# Replacements in a nanobody against a putative gamma-glutamylcyclotransferase

The target was a putative gamma-glutamylcyclotransferase from Actinocorallia.

Target sequence: MPDLFVYGTLRFPEILEALLGRVPRLSPASADGWRVAALPGLAYPGLVRAEGRAEGLVVEGLAEAELEILHAYEDDDYTVETVPLTDGRRALAYVWRHAALPDAWDPAAFDVAAWVPVCVAFRAELPRDRAPREAG

Starting nanobody, numbered sequentially: QVQLQESGGGLVQPGGSLRLSCTASESNHRKFVMGWYRQISGKERELVARIRGRRYSTDYSDSVKGRFTITRDNTKNTVYLQMNSLKRGDTAVYYCNAVRMANFQLLRIWGQGTQVTVSS

Modelled complex:
Amino acid sequence: MPDLFVYGTLRFPEILEALLGRVPRLSPASADGWRVAALPGLAYPGLVRAEGRAEGLVVEGLAEAELEILHAYEDDDYTVETVPLTDGRRALAYVWRHAALPDAWDPAAFDVAAWVPVCVAFRAELPRDRAPREAG
Amino acid sequence: QVQLQESGGGLVQPGGSLRLSCTASESNHRKFVMGWYRQISGKERELVARIRGRRYSTDYSDSVKGRFTITRDNTKNTVYLQMNSLKRGDTAVYYCNAVRMANFQLLRIWGQGTQVTVSS
């Protein structure tokens, strides 16, 4: 399974716990040529191309079913792209599809505690995948 | 704001088939976990089937598994419930439902419901 680079709400262990029922291994990571942008009217950010460096974490050891949960969480507003990281790794990332603000998104200002129960409720609404197909 | 319109209900004999449709108003339906619930007279609404996103992950209640199939046509903003091998116990009002995350809240939208009656 590929690694996942997270820079927004998924960078918080509490959110990963709420969605997956565990905290996967996390390691610091950065991506050149990207920025973590504030978004119009939204509390959560987007990754967009720009001069600069996006800071985040790599989520390691995701099962296919877990990655599908995260894809559902991010859904149609993001595309999944492979992004080279500054340490030489390549990881999947959720890239924002729409207009973004020029302002940087500040993770320290995000109300993680208020977001957790929404994630728990959303996870309970997702279809329960019984057996993810193992790629041959 | 998204609105949901159900169609396809009706009267059918046991063992018969019906196909329900739920069309979302324009925009954003793909962001929703879409599904069908039903309300049997005198009981609470219960999950029948749900489907999410661009990848078709699905879930069914045990009472309909193997008989009902949920599908999605994103070009028509429509979710379908194919109901085969219908039984008298499937008689209910069927409601389309859509759920998504928003800023610090969960949004849930219900359709108006469509009646399915098996051999009454």
């Amino acid at each position: 399974m590929p690694d996942l680079f997270v820079y927004g709400t998924l960078r918080f262990p509490e959110i990963l716990e709420a969605l997956l029922g565990r905290v996967p291994r996390l390691s610091p990571a950065s991506a050149d040529g990207w920025r973590v942008a504030a978004l119009p009217g939204l509390a959560y950010p987007g990754l967009v191309r720009a001069e600069g460096r996006a800071e985040g974490l790599v989520v390691e050891g995701l099962a296919e079913a877990e990655l599908e949960i995260l894809h559902a969480y991010e859904d149609d507003d993001y595309t999944v792209e492979t992004v080279p990281l500054t340490d030489g790794r390549r990881a999947l990332a959720y890239v924002w599809r729409h207009a973004a603000l020029p302002d940087a998104w500040d993770p320290a200002a995000f109300d993680v505690a208020a977001w957790v129960p929404v994630c728990v409720a959303f996870r309970a609404e997702l279809p329960r995948d019984r057996a993810p197909r193992e790629a041959g | 704001q998204v609105q949901l319109q159900e169609s396809g209900g009706g009267l059918v004999q046991p063992g018969g088939s019906l196909r329900l449709s739920c069309t979302a108003s324009e925009s954003n339906h793909r962001k929703f976990v879409m599904g069908w619930y039903r309300q049997i007279s005198g009981k609470e609404r219960e999950l029948v089937a749900r489907i999410r996103g661009r990848r078709y992950s699905t879930d069914y209640s045990d009472s309909v598994k193997g008989r009902f199939t949920i599908t999605r046509d994103n070009t028509k903003n429509t979710v379908y419930l194919q109901m085969n091998s219908l039984k008298r116990g499937d008689t209910a009002v069927y409601y389309c439902n859509a759920v998504r995350m928003a800023n610090f809240q969960l949004l849930r939208i219900w359709g108006q419901g469509t009646q399915v009656t098996v051999s009454s």

All structures and effects came from computational prediction, not measurement.

## 1. Asn103Arg

Asn103 in CDR3 hydrogen-bonded to the backbone of target Gly41 and Ala43 and lay against Leu42 and Ala43. Compared with the starting template, this variant showed a large predicted loss of affinity. Arginine only grazed target Gly41, suggesting that it was too long for this close backbone approach.

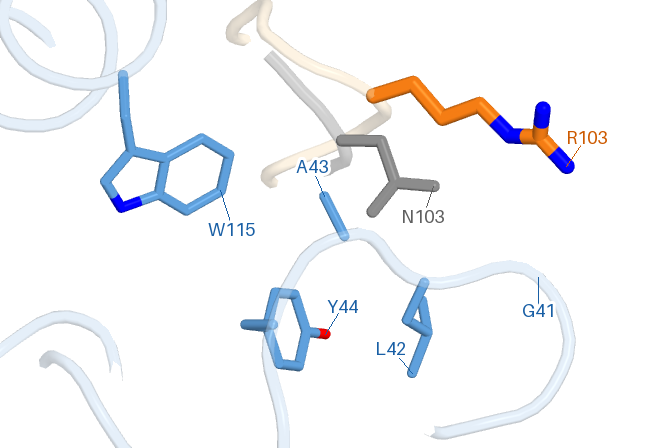
Asn103Arg near target Gly41 to Tyr44, with the old side chain gray, the new orange and target residues blue. The close-ups each come from a single predicted structure, whose polar contacts are dashed; the text goes by what most predictions agree on, which may be fewer bonds.

## 2. Arg50Glu/Asp59Ser

In CDR2, Arg50 hydrogen-bonded to the backbone of target Ala124 and Glu125, while Asp59 met target Pro127 and the Arg128 backbone. After these replacements, predicted affinity fell relative to the template. Neither new residue held a stable contact, and the binder shifted. Glutamate cannot donate hydrogen bonds to backbone carbonyls, although the shorter serine may also have contributed.

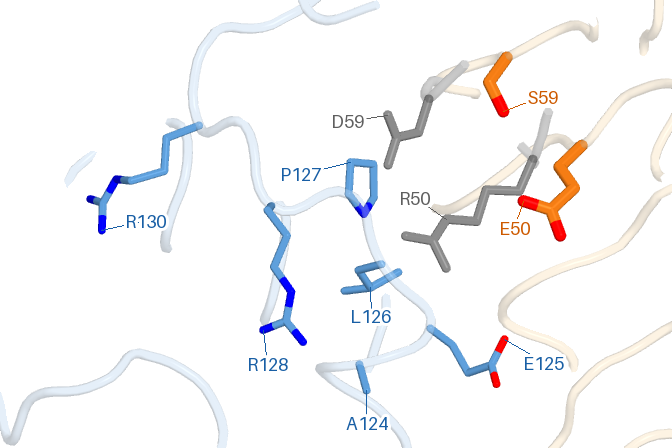
Arg50Glu/Asp59Ser near target Ala124 to Arg128.

## 3. Asn103Tyr

This replacement removed the asparagine bonded to target Gly41 and Ala43. With tyrosine installed, the binder was predicted to be far inferior. No reliable pose emerged. Like arginine, the ring may have been too large for this space.

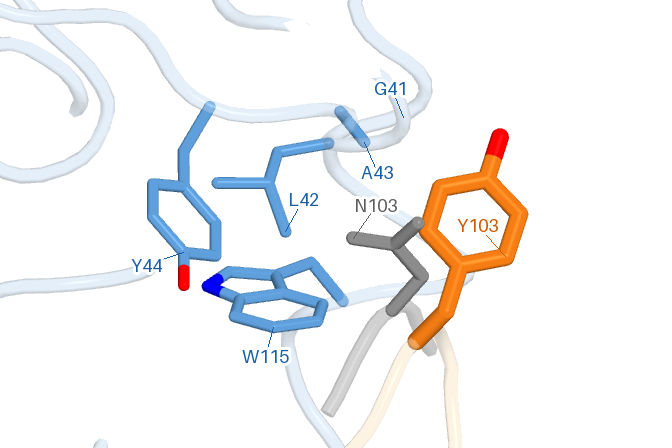
Asn103Tyr near target Gly41 to Tyr44.

## 4. Arg55Leu

Arg55 in CDR2 only brushed target Glu68 and His71. For this variant, computed binding strength remained about level, and the template was retained. Leucine rested against target Glu68, apparently trading one marginal contact for another.

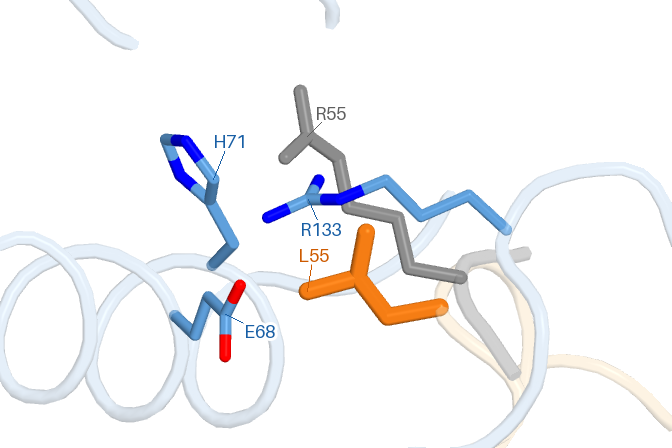
Arg55Leu near target Glu68 and His71.

## 5. Arg50Phe/Arg54Ser/Leu106Arg

Arg50 bonded to the backbone of target Ala124 and Glu125, Arg54 paired with target Asp76, and Leu106 in CDR3 covered target Ala121 and Phe122. Against the template, the variant showed a large predicted loss of affinity. Its placement was uncertain. Losing two arginines and putting charge on a nonpolar patch could each have hurt.

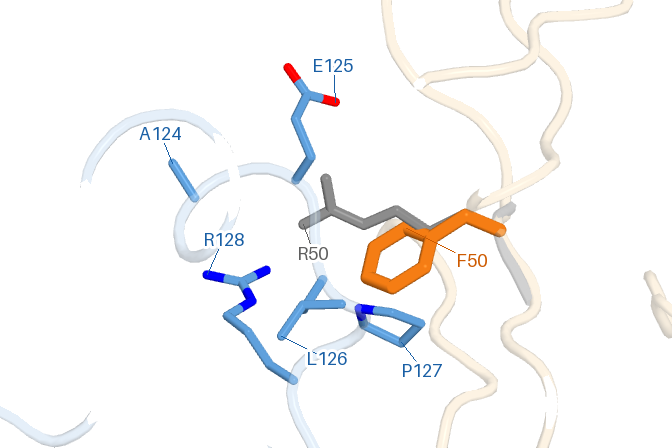
Arg50Phe near target Ala124 to Arg128, overlaid on the template pose.

## 6. Arg30Lys/Val99Leu/Leu106Ile

Arg30 in CDR1 formed a salt bridge with target Asp76. In CDR3, Val99 lay against target Glu125, and Leu106 against target Ala121 and Phe122. After these replacements, predicted affinity dropped far below the template's. Leu99 and Ile106 kept those partners, but Lys30 made a backbone hydrogen bond to target Asp77 instead. The binder shifted, and its Arg50, Arg52 and Met101 each lost a packing contact, suggesting that even conservative changes could disturb the fit.

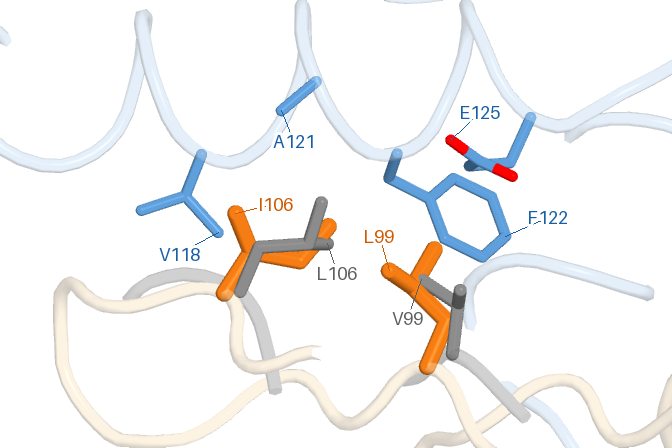
Val99Leu/Leu106Ile near target Ala121, Phe122 and Glu125.

## 7. Ser57Arg/Asn103Arg/Phe104Gly

Ser57 in CDR2 hydrogen-bonded to target Asp129, and Asn103 to target Gly41 and Ala43. Phe104 nestled among target Ala43, Phe110, Asp111, Ala114 and Trp115. With all three replacements installed, the binder was predicted to be superior and became the template.

Arg57 formed salt bridges with target Glu68 and Asp129, and Arg103 with target Asp77, while Gly104 made little contact. Because Asn103Arg alone had fared poorly, its effect depended on the accompanying changes. Removing the phenyl ring may have freed CDR3 to bring arginine to the acidic loop.

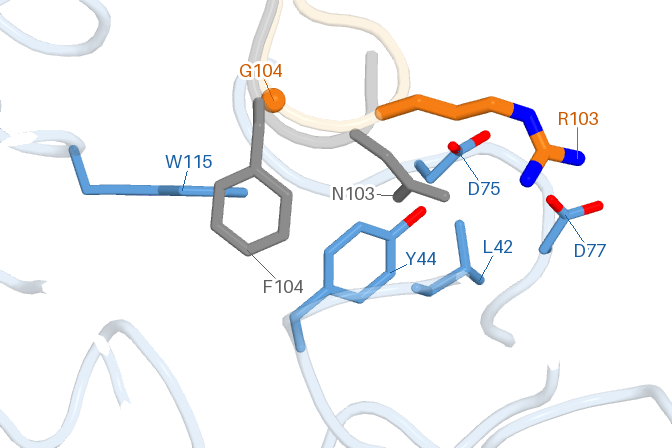
Asn103Arg/Phe104Gly near target Leu42, Tyr44, Asp77 and Trp115, with the previous binder overlaid on the variant's pose.

## 8. Arg50Tyr

Arg50 now hydrogen-bonded to the backbone of target Ala124, Glu125 and Leu126. For this variant, predicted binding strength shrank sharply. No dependable pose was found, probably because one hydroxyl could not replace the several donors of a guanidinium group.

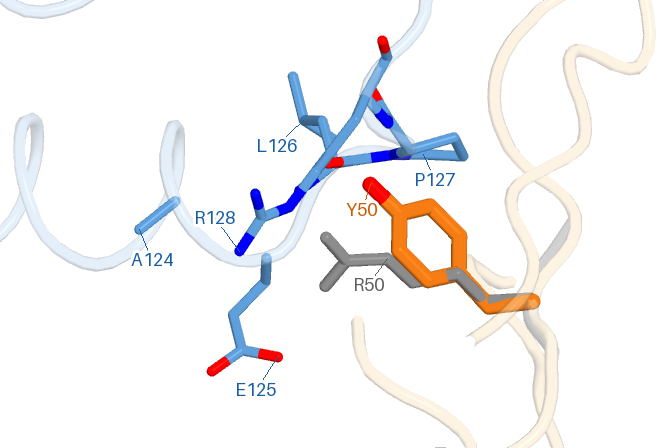
Arg50Tyr near target Ala124 to Arg128, overlaid on the template pose.

## 9. Val33Tyr

Val33 in CDR1 sat against target Leu126 and Pro127. Compared with the template, the tyrosine variant showed a large predicted loss of affinity. The complex could not be modelled reliably, and the ring probably overfilled a snug nonpolar contact.

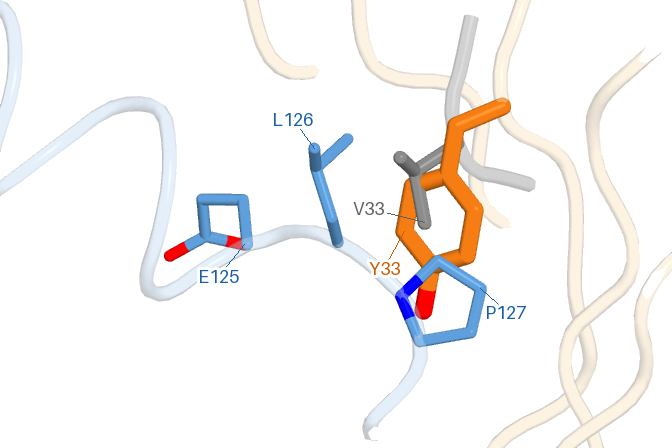
Val33Tyr near target Glu125, Leu126 and Pro127.

## 10. Asn28Thr/Lys31Phe

In CDR1, Asn28 hydrogen-bonded to target Asp76, and Lys31 to the backbone of target His71 and Glu74. After these replacements, computed affinity fell far below the template's. The pose was unresolved. Phenylalanine offered neither donors nor charge to this acidic surface, although its effect was not isolated.

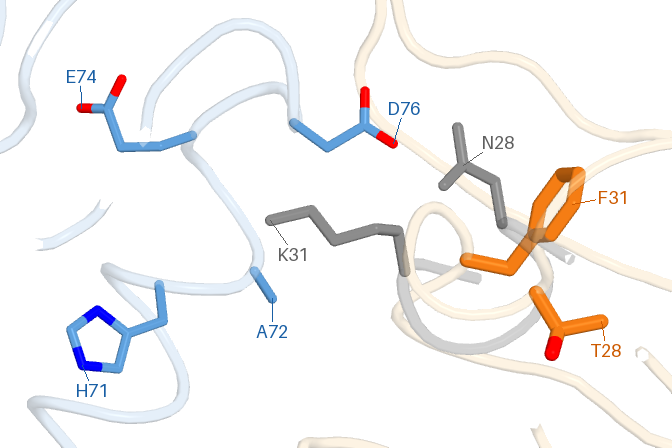
Asn28Thr/Lys31Phe near target His71, Glu74 and Asp76.

## 11. Gly104Tyr

Gly104 lightly touched target Tyr44, Trp115 and Val118. With tyrosine installed, the binder was predicted to be much weaker. It had no well-defined pose. Phenylalanine had fitted here originally, so the loop carrying Arg103 may have needed glycine's small size or flexibility.

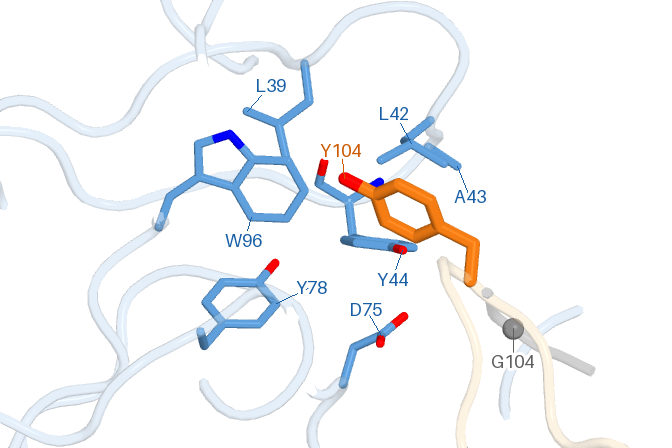
Gly104Tyr near target Leu42, Tyr44 and Asp75, overlaid on the template pose.

## 12. Arg57Asp/Asp59Gln/Arg100Ser

Arg57 paired with target Glu68 and Asp129, Asp59 met target Pro127 and Arg128, and Arg100 in CDR3 paired with target Asp75 and Asp76. For this variant, modelled binding strength declined steeply. No reliable placement emerged, plausibly because two arginines were lost and an aspartate now faced acidic residues.

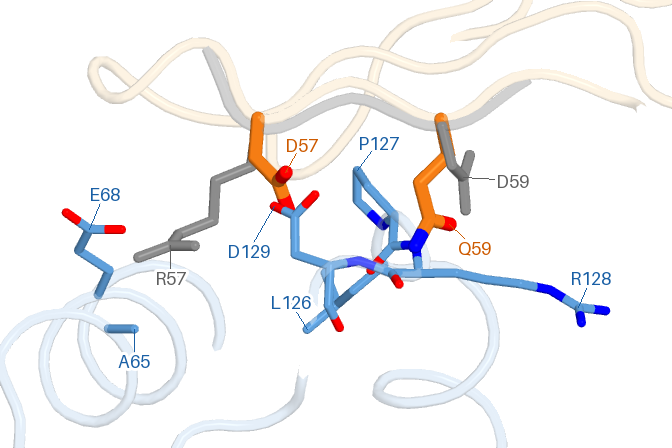
Arg57Asp/Asp59Gln near target Glu68, Arg128 and Asp129, overlaid on the template pose.

## 13. Val33Lys/Arg108Lys

Val33 contacted target Leu126 and Pro127, and Arg108 in CDR3 formed a salt bridge with target Glu125. Relative to the template, the variant showed a large predicted loss of affinity. Its pose was uncertain. Lys108 preserved the charge, making the long, charged Lys33 at a nonpolar contact the likelier cause.

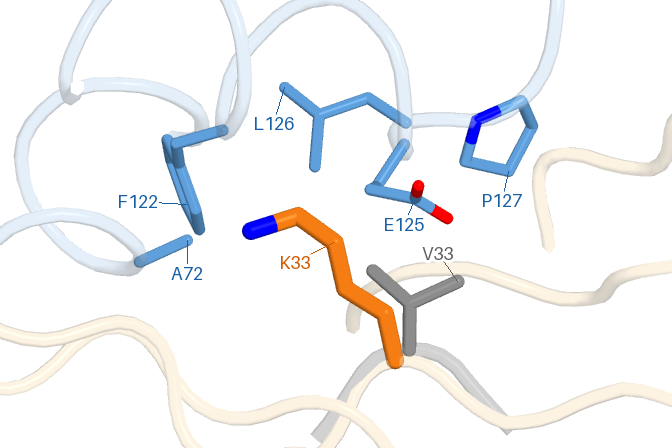
Val33Lys near target Phe122, Leu126 and Pro127, overlaid on the template pose.

## 14. Asn28Glu/Arg50Leu

Asn28 bonded to target Asp76, and Arg50 to the backbone of target Ala124 to Leu126. After these replacements, predicted affinity was far below the template's. No credible pose remained. Leucine could not supply those hydrogen bonds, and glutamate may have repelled target Asp76.

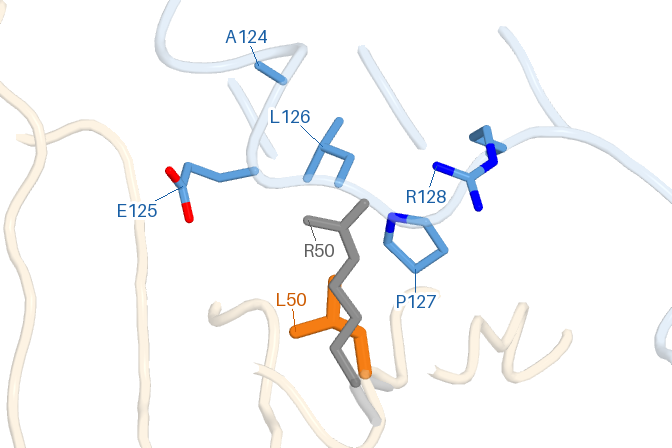
Arg50Leu near target Ala124 to Arg128.

## 15. His29Ser/Ala102Tyr

His29 in CDR1 had no lasting target contact, and Ala102 in CDR3 grazed target Asp75. With both replacements installed, the binder was predicted to be superior and became the template. Ser29 and Tyr102 only brushed target Asp76 and Asp75, respectively, and binder Asn28 lost its hydrogen bond. These contacts did not explain the gain.

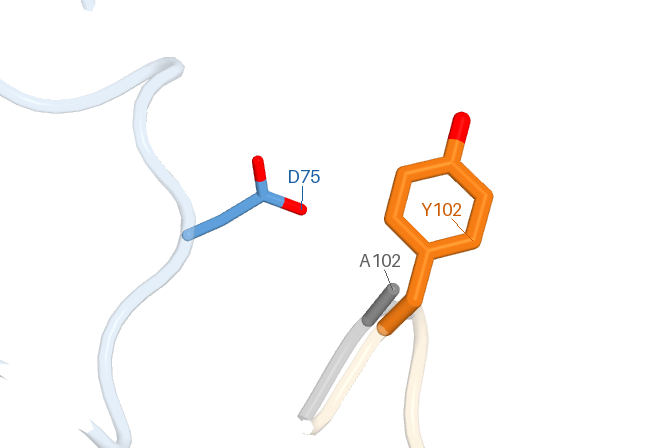
Ala102Tyr near target Asp75.

## 16. Arg52Glu

Arg52 in CDR2 lay against target Leu126 and Pro127. For this variant, predicted binding strength grew, and the replacement was kept. Glu52 still touched target Pro127, while binder Val33 gained contact with target Leu126. Binder Arg54 acquired a salt bridge to target Glu68 as binder Arg57 lost its own. Glutamate may have eased repulsion within the arginine-rich CDR2, letting its neighbours rearrange.

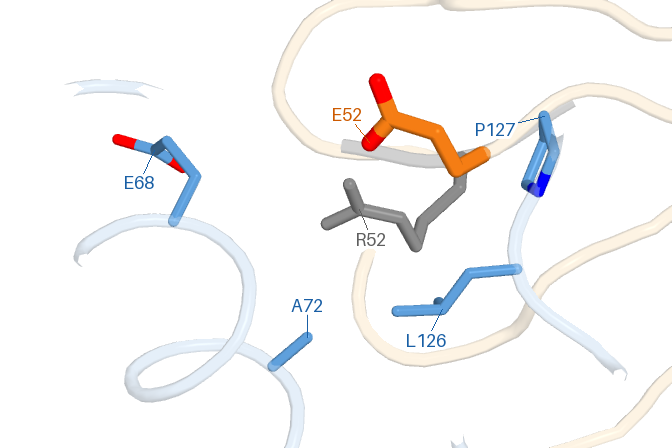
Arg52Glu near target Glu68, Leu126 and Pro127.

## Final design and target preferences

The best design carried His29Ser/Arg52Glu/Ser57Arg/Ala102Tyr/Asn103Arg/Phe104Gly. It had a confidently modelled interface and far higher predicted affinity than the starting nanobody.

Final sequence: QVQLQESGGGLVQPGGSLRLSCTASESNSRKFVMGWYRQISGKERELVARIEGRRYRTDYSDSVKGRFTITRDNTKNTVYLQMNSLKRGDTAVYYCNAVRMYRGQLLRIWGQGTQVTVSS

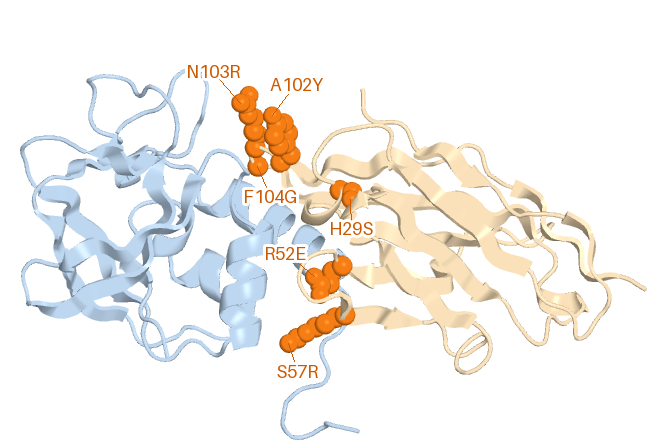
The final complex, with the target pale blue, the binder pale orange and the replaced side chains as orange spheres.

The predictions favored positive side chains facing the target's acidic residues. Binder Lys31 and Arg100 paired with target Asp76, Arg103 with Asp77, Arg54 with Glu68, Arg57 with Asp129, and Arg108 with Glu125. Binder Arg55 met target Glu64 and Glu68, though it had earlier tolerated leucine. Positive charge was not preferred everywhere, since position 52 did better with glutamate.

The target's backbone from Ala124 to Leu126 favored the hydrogen-bond donors of binder Arg50, and every variant lacking that residue fared worse. Nonpolar contacts completed the interface: compact binder Val33 against target Leu126 and Pro127, binder Met101 against target Tyr73, Val118, Cys119 and Phe122, and binder Leu106 against target Ala121 and Phe122.

The predictions argued against replacing Arg50, enlarging Val33, or stripping positive charge from several acidic contacts at once. They also disfavored pairing Arg103 with an aromatic residue at position 104, where glycine was preferred.